# A Minibinder for a Helical Face of Odorant-Binding Protein 28a

The surface covered by this binder lies on the helices of general odorant-binding protein 28a from Drosophila melanogaster. It combines a patch of leucine, methionine, alanine and valine side chains with a polar border, much of it acidic.

Target sequence: FDEKEALAKLMESAESCMPEVGATDADLQEMVKKQPASTYAGKCLRACVMKNIGILDANGKLDTEAGHEKAKQYTGNDPAKLKIALEIGDTCAAITVPDDHCEAAEAYGTCFRGEAKKHGLL

The starting design was a 68-residue minibinder that faced this surface with its second and third helices.

Starting binder sequence: MSLAEELEELLARLERAGDPETDSFRNRLYTWRDAYIDEEDRDSESTQAVLRTMIRLARRFLERKARQ

All structures and binding outcomes described here were predicted by computer, and none was measured in an experiment.

In helix 2 of the starting binder, W32 lay among the target's nonpolar side chains, while R28 formed salt bridges with target E15 and D25. In helix 3, binder V50, T53, M54 and L57 gathered around target M11. Each trial made one or more swaps in the parent, meaning the best design up to that point, and was judged against it.

## The nonpolar patch around target L7 and M11

Trial 1 made the swap Y36I in helix 2, where the binder's tyrosine had rested against target L7. The calculation found little difference, and the parent was kept. Isoleucine still touched target L7 and also reached K4, while binder D41 gained a salt bridge to that lysine. Binder A49, V50 and T53 all gave up contacts, so the gains and losses may have cancelled.

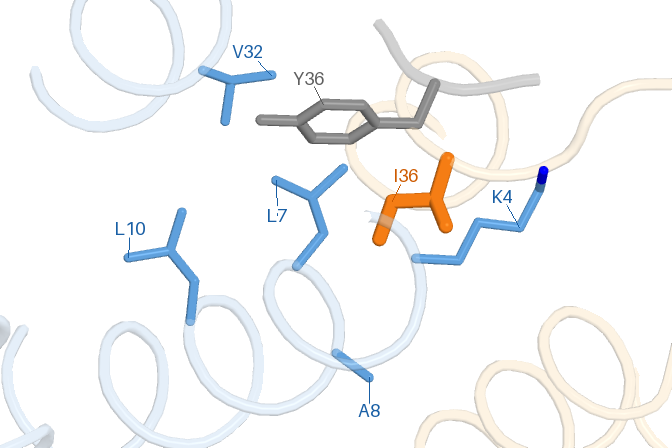
Y36I near target K4, L7 and V32, with the old side chain in gray, the new one in orange and target residues in blue. Dashes in these pictures mark polar contacts in a single prediction; the text follows the consensus of the predictions, so the two can differ.

Trial 2 tested V50I, adding a carbon to a helix 3 valine that touched target M11. The predicted effect was neutral, and valine stayed. The isoleucine reached target L7 as well as M11, but binder M54 lost its contact with M11. The extra bulk seems to have redistributed the packing without improving it.

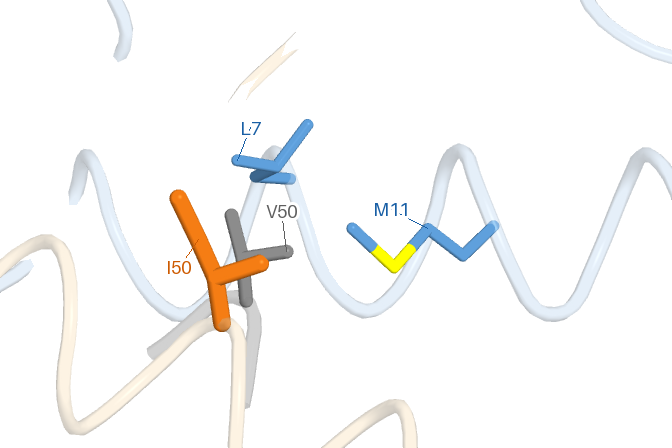
V50I beside target L7 and M11.

Trial 3 combined W32R+E45Y+S46N. The binder's tryptophan had lain against target L10, M11, A14, L28 and V32. Binder E45 had only grazed target K4, as S46 had target E3 and L7. The result was a large predicted loss, and the set was discarded. The binder could no longer be placed reliably on the target. Putting charged arginine into a nonpolar site is the likeliest cause, although the three swaps were not separated.

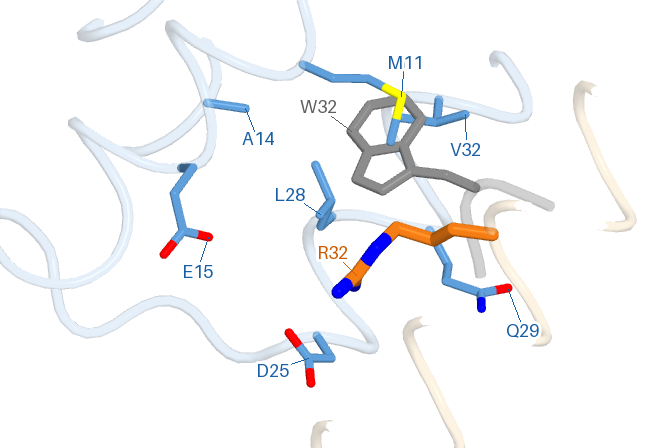
W32R with target M11, A14, E15, L28 and V32.

Trial 4 replaced the binder tyrosine next to target L7 with leucine, Y36L. This was slightly disfavored by the calculation and was dropped. Leucine touched target L7 and M11 and made a backbone hydrogen bond to K4. Other contacts appeared along helix 2, but binder F25, A49 and V50 parted from target E15, K4 and M11, respectively. These exchanges do not clearly explain why leucine fared a little worse than isoleucine.

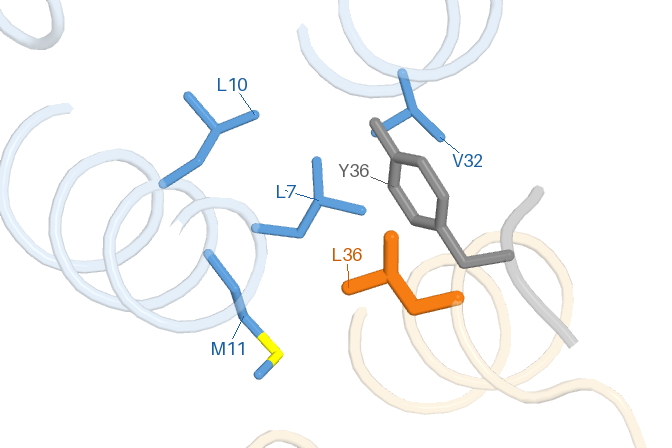
Y36L among target L7, L10, M11 and V32.

## The charged border

Trial 5 introduced A49D in helix 3, where the alanine had touched target K4. A predicted loss followed, so alanine remained. The aspartate lay close to target D2 and E5, both negatively charged like itself, and repulsion is a reasonable inference. A nearby lysine can make a site look suitable for an acid, but a charged side chain responds to all of its neighbors.

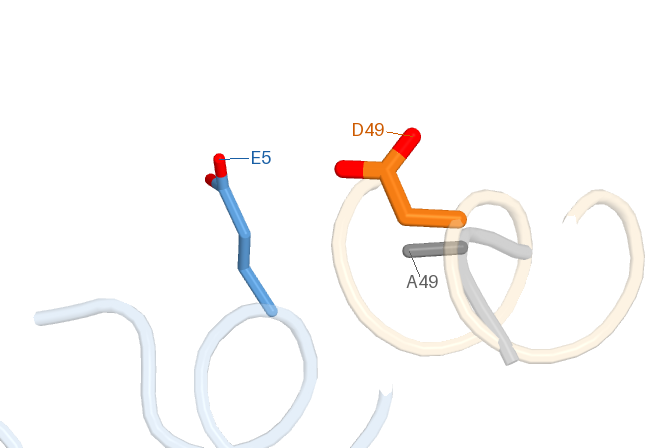
A49D near target E5, with the old binder superimposed on the new pose.

Trial 6 joined R28A+A35W+A49Q. Besides pairing with target E15 and D25, binder R28 had lain along target M18 and L28. Binder A35 had brushed target V32, and A49 had met target K4. The calculation strongly disfavored the combination, which was set aside. No dependable bound arrangement emerged. Removing the arginine's salt bridges could account for this, but crowding by the tryptophan or an effect of the glutamine cannot be excluded.

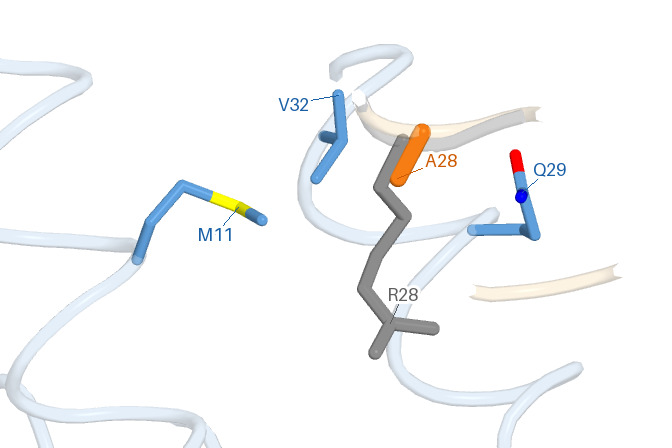
R28A with target M11, Q29 and V32, the old binder overlaid on the new pose.

In trial 7, N27H changed a helix 2 asparagine that made only glancing contact with target D25. The prediction hardly moved, and the parent stood. Histidine found no lasting partner, and binder M54 slipped away from target M11. The asparagine had probably contributed little in this parent.

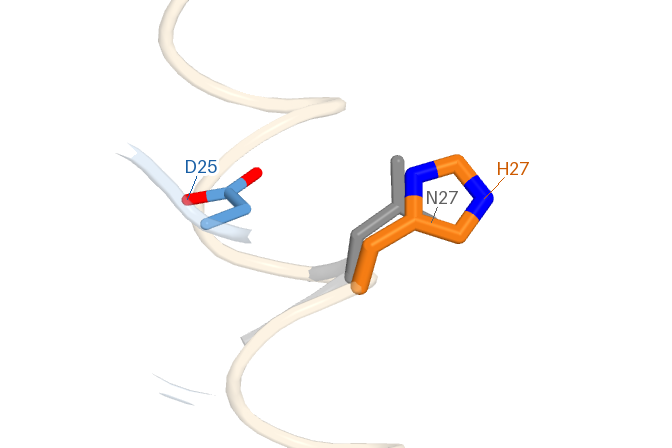
N27H beside target D25.

Trial 8, R56G, removed a helix 3 side chain that formed a salt bridge with target E12. There was no clear predicted gain or loss, and arginine was retained. Glycine made no steady contact, and binder V50 lost touch with target M11. Salt bridges exposed to water often add little net stability, which may be why this one was dispensable.

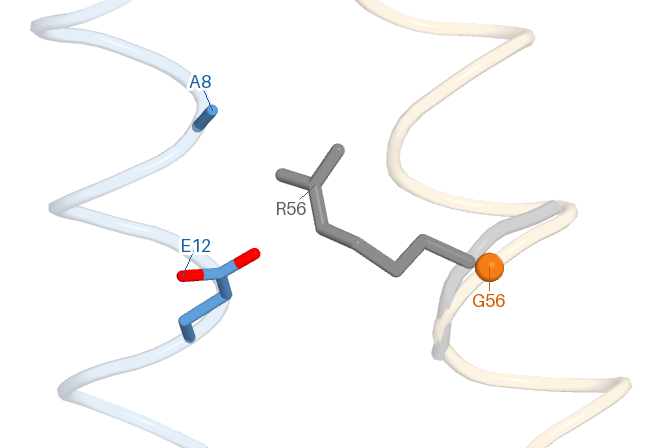
R56G opposite target A8 and E12.

## The center of the interface and its flanks

Trial 9 made the single swap W32M at the binder tryptophan that spanned target L10, M11, A14, L28 and V32. It was disfavored by the calculation and was not kept. Methionine touched only target M11 and E15, and the binder shifted. Its Y36 picked up target M11 and V32, while its T31 left target Q29 and V32. Nonpolar character alone was apparently insufficient, perhaps because a flexible chain cannot fill the space of a broad, rigid ring.

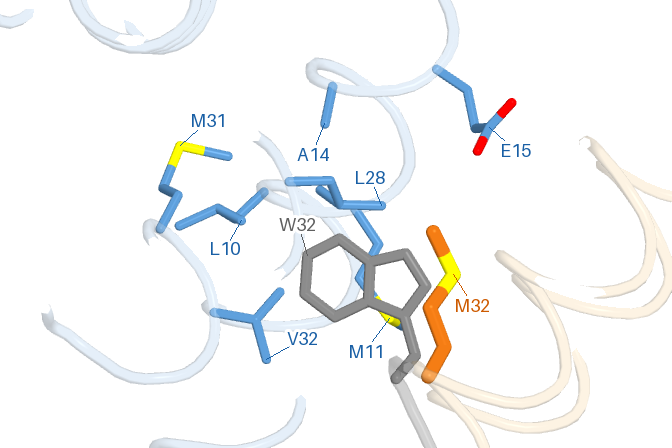
W32M surrounded by target L10, M11, A14, E15, L28 and V32.

Trial 10 brought together T31I+Y36F+A49L. In the parent, T31 had touched target Q29 and V32, Y36 had touched target L7, and A49 had touched target K4. The combination gave a predicted gain and became the new parent.

Each new side chain kept the old partners and reached further. Binder I31 added target D25 and L28, F36 added target V32, and L49 added target A8. Binder N27 also formed a hydrogen bond to target D25, although M54 lost target M11. All three swaps made the binding face more hydrophobic, so broader nonpolar packing is a plausible explanation, but no single swap can be given the credit.

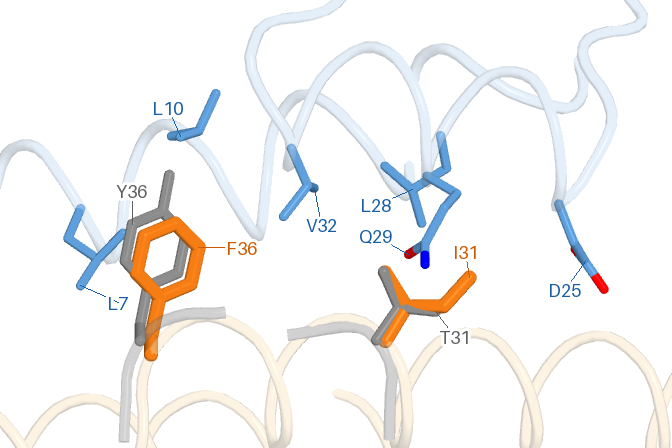
T31I and Y36F against target L7, L10, D25, L28, Q29 and V32.

Trial 11 applied V50I to this parent, in which the valine touched both target L7 and M11. The two designs came out about level in the calculation, so the swap was left behind. Isoleucine extended to target K4 and A8, and binder W32 and F36 gained contacts. However, binder E45 lost its salt bridge to target K4, and L49 also left that lysine. The added contacts seem to have come at the neighbors' expense.

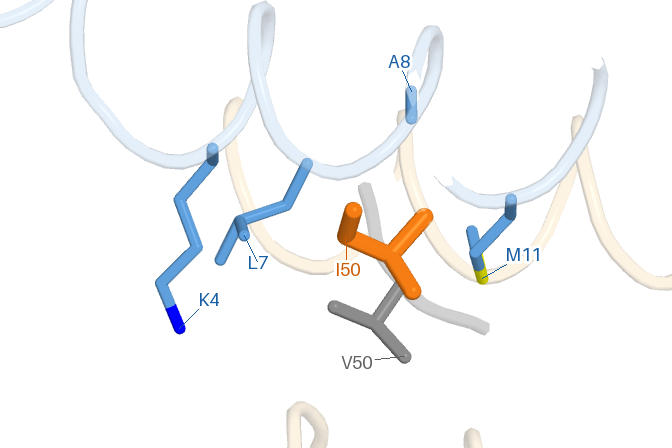
V50I with target K4, L7, A8 and M11.

Trial 12 tested D23Q+E45P+V50I. Binder D23 had no regular partner, E45 was paired with target K4, and V50 lay against target L7 and M11. Predicted binding was essentially unchanged, and none of the swaps was adopted. Neither Q23 nor P45 of the binder held a contact, and I50 touched target K4 and L7. Binder L49 gained target E5, and M54 regained target M11. Either the salt bridge mattered little or the new packing made up for it.

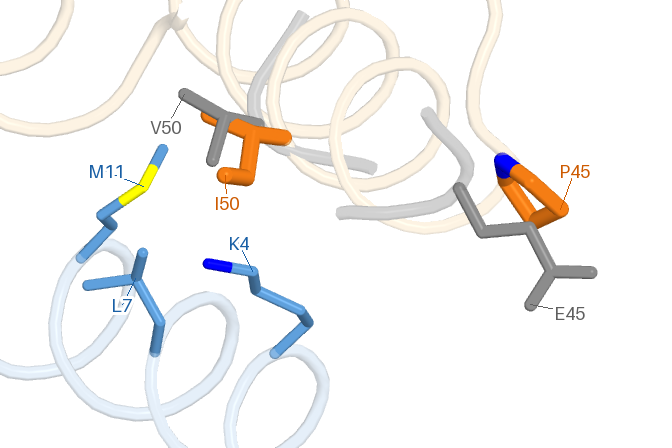
V50I and E45P near target K4, L7 and M11.

Trial 13 placed L57R in helix 3, where leucine had leaned on target M11, E12 and E15. The outcome was a predicted loss, and leucine stayed. Arginine kept contact with target M11 and E12 and formed a salt bridge with E15, while binder D34 paired with target K33. Yet binder S24 lost its hydrogen bond to target D25, R28 lost its packing against that residue, and F25 left target E15. The new charge pairs may not have repaid this disturbance of helix 2.

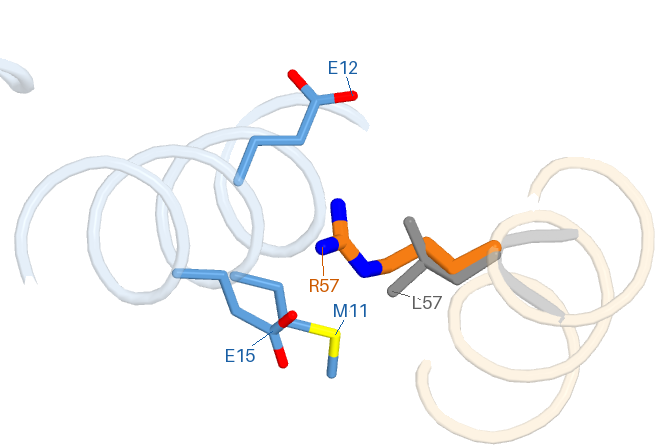
L57R beside target M11, E12 and E15, with the old binder superimposed on the new pose.

Trial 14 made the swap W32Y, with the binder's tryptophan still set against target L10, M11, A14, L28 and V32. The calculation favored it, and the variant took over as parent. Tyrosine lay against target M11, E15 and L28 and formed a hydrogen bond to E15. Binder F36 now reached target L10 and M11, and binder A35 met target V32 as I31 released it.

Unlike methionine, tyrosine preserved a flat aromatic ring, and its smaller size relative to tryptophan may have let F36 settle closer. The hydrogen bond could have helped too, although W32 had bonded to target E15 in several variants that brought no predicted gain.

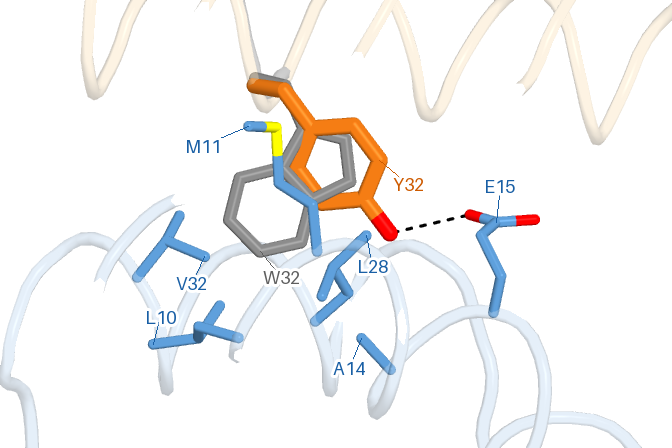
W32Y among target L10, M11, A14, E15, L28 and V32.

## Helix 3 near target K4

Trial 15 tried V50I in the tyrosine-bearing parent, where the valine touched only target M11. The calculation showed no real preference, and the parent was unchanged. Isoleucine added target K4 and L7 without altering contacts elsewhere. As in the earlier backgrounds, a longer reach from this position did not translate into better predicted binding.

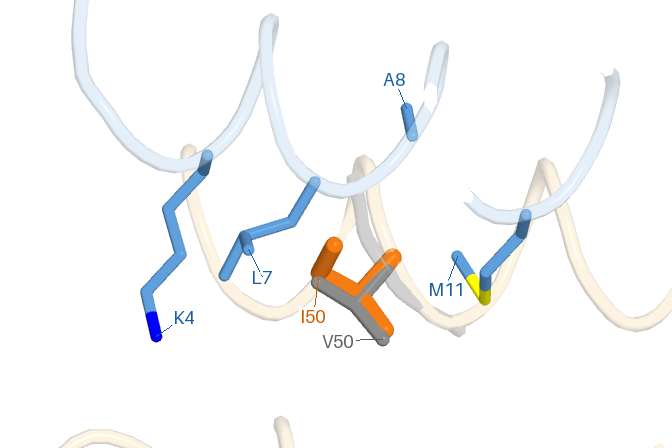
V50I facing target K4, L7, A8 and M11.

Trial 16 examined E45P alone, at a glutamate that had no persistent target contact in this parent. The swap was predicted to be neutral and was not carried forward. Proline likewise stayed clear of the target. It often disrupts helices, but is usually tolerated in their first turn, and a location early in helix 3 may have limited the cost.

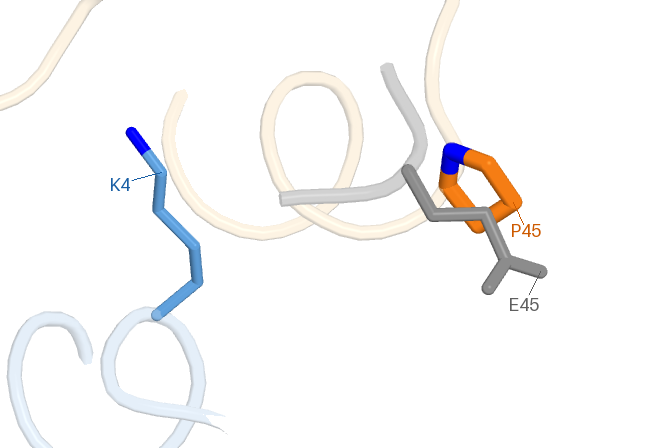
E45P near target K4.

Trial 17 introduced T47N at a helix 3 threonine that also lacked a steady partner on the target. It produced a predicted gain and was kept. The asparagine only skimmed target K4, and binder S46 lost its contact with that lysine. These small changes do not explain the improvement.

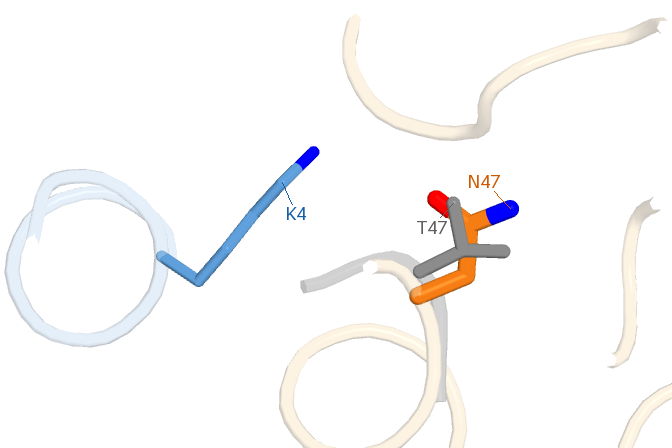
T47N near target K4.

## The interface as a whole

The best design carried T31I+W32Y+Y36F+T47N+A49L, accumulated in trials 10, 14 and 17. It showed a large predicted gain over the starting design, and its interface was modelled with confidence.

Final binder sequence: MSLAEELEELLARLERAGDPETDSFRNRLYIYRDAFIDEEDRDSESNQLVLRTMIRLARRFLERKARQ

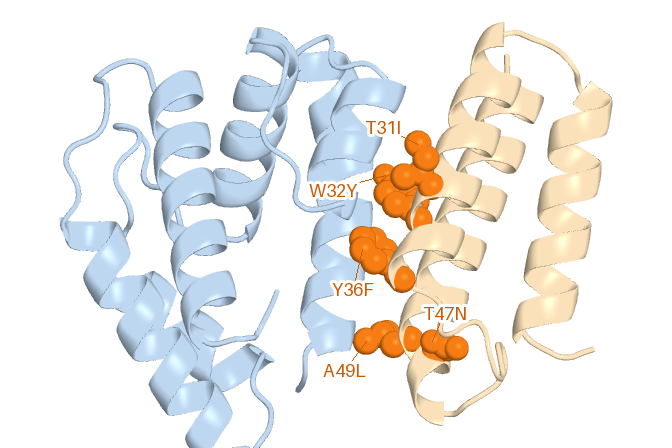
The whole final complex, with the target in pale blue, the binder in pale orange and side chains that differ from the start as orange spheres.

The predictions favored a binder that covered target L7, L10, M11, L28 and V32 with well-fitted, largely nonpolar side chains. Binder position 32 did best with an aromatic ring, particularly a tyrosine that also bonded to target E15. Isoleucine at 31, phenylalanine at 36 and leucine at 49 were favored as a group. Binder V50, T53, M54 and L57 completed the cover over target M11, and valine was sufficient at 50. Asparagine was preferred to threonine at 47, for reasons that remained unclear.

At the acidic border, the favored design kept binder R28 between target E15 and D25, with binder S24 and N27 hydrogen-bonded to D25. That arginine appears worth preserving, although it was removed only alongside other swaps. The outlying salt bridges from binder positions 45 and 56 seemed to matter little. The predictions argued against an acid at binder position 49, methionine at 32, arginine at 57 and, mildly, leucine at 36, while arginine at 32 remained suspect. Overall, they favored an aromatic center with close nonpolar packing around it and the polar contacts of helix 2 left intact.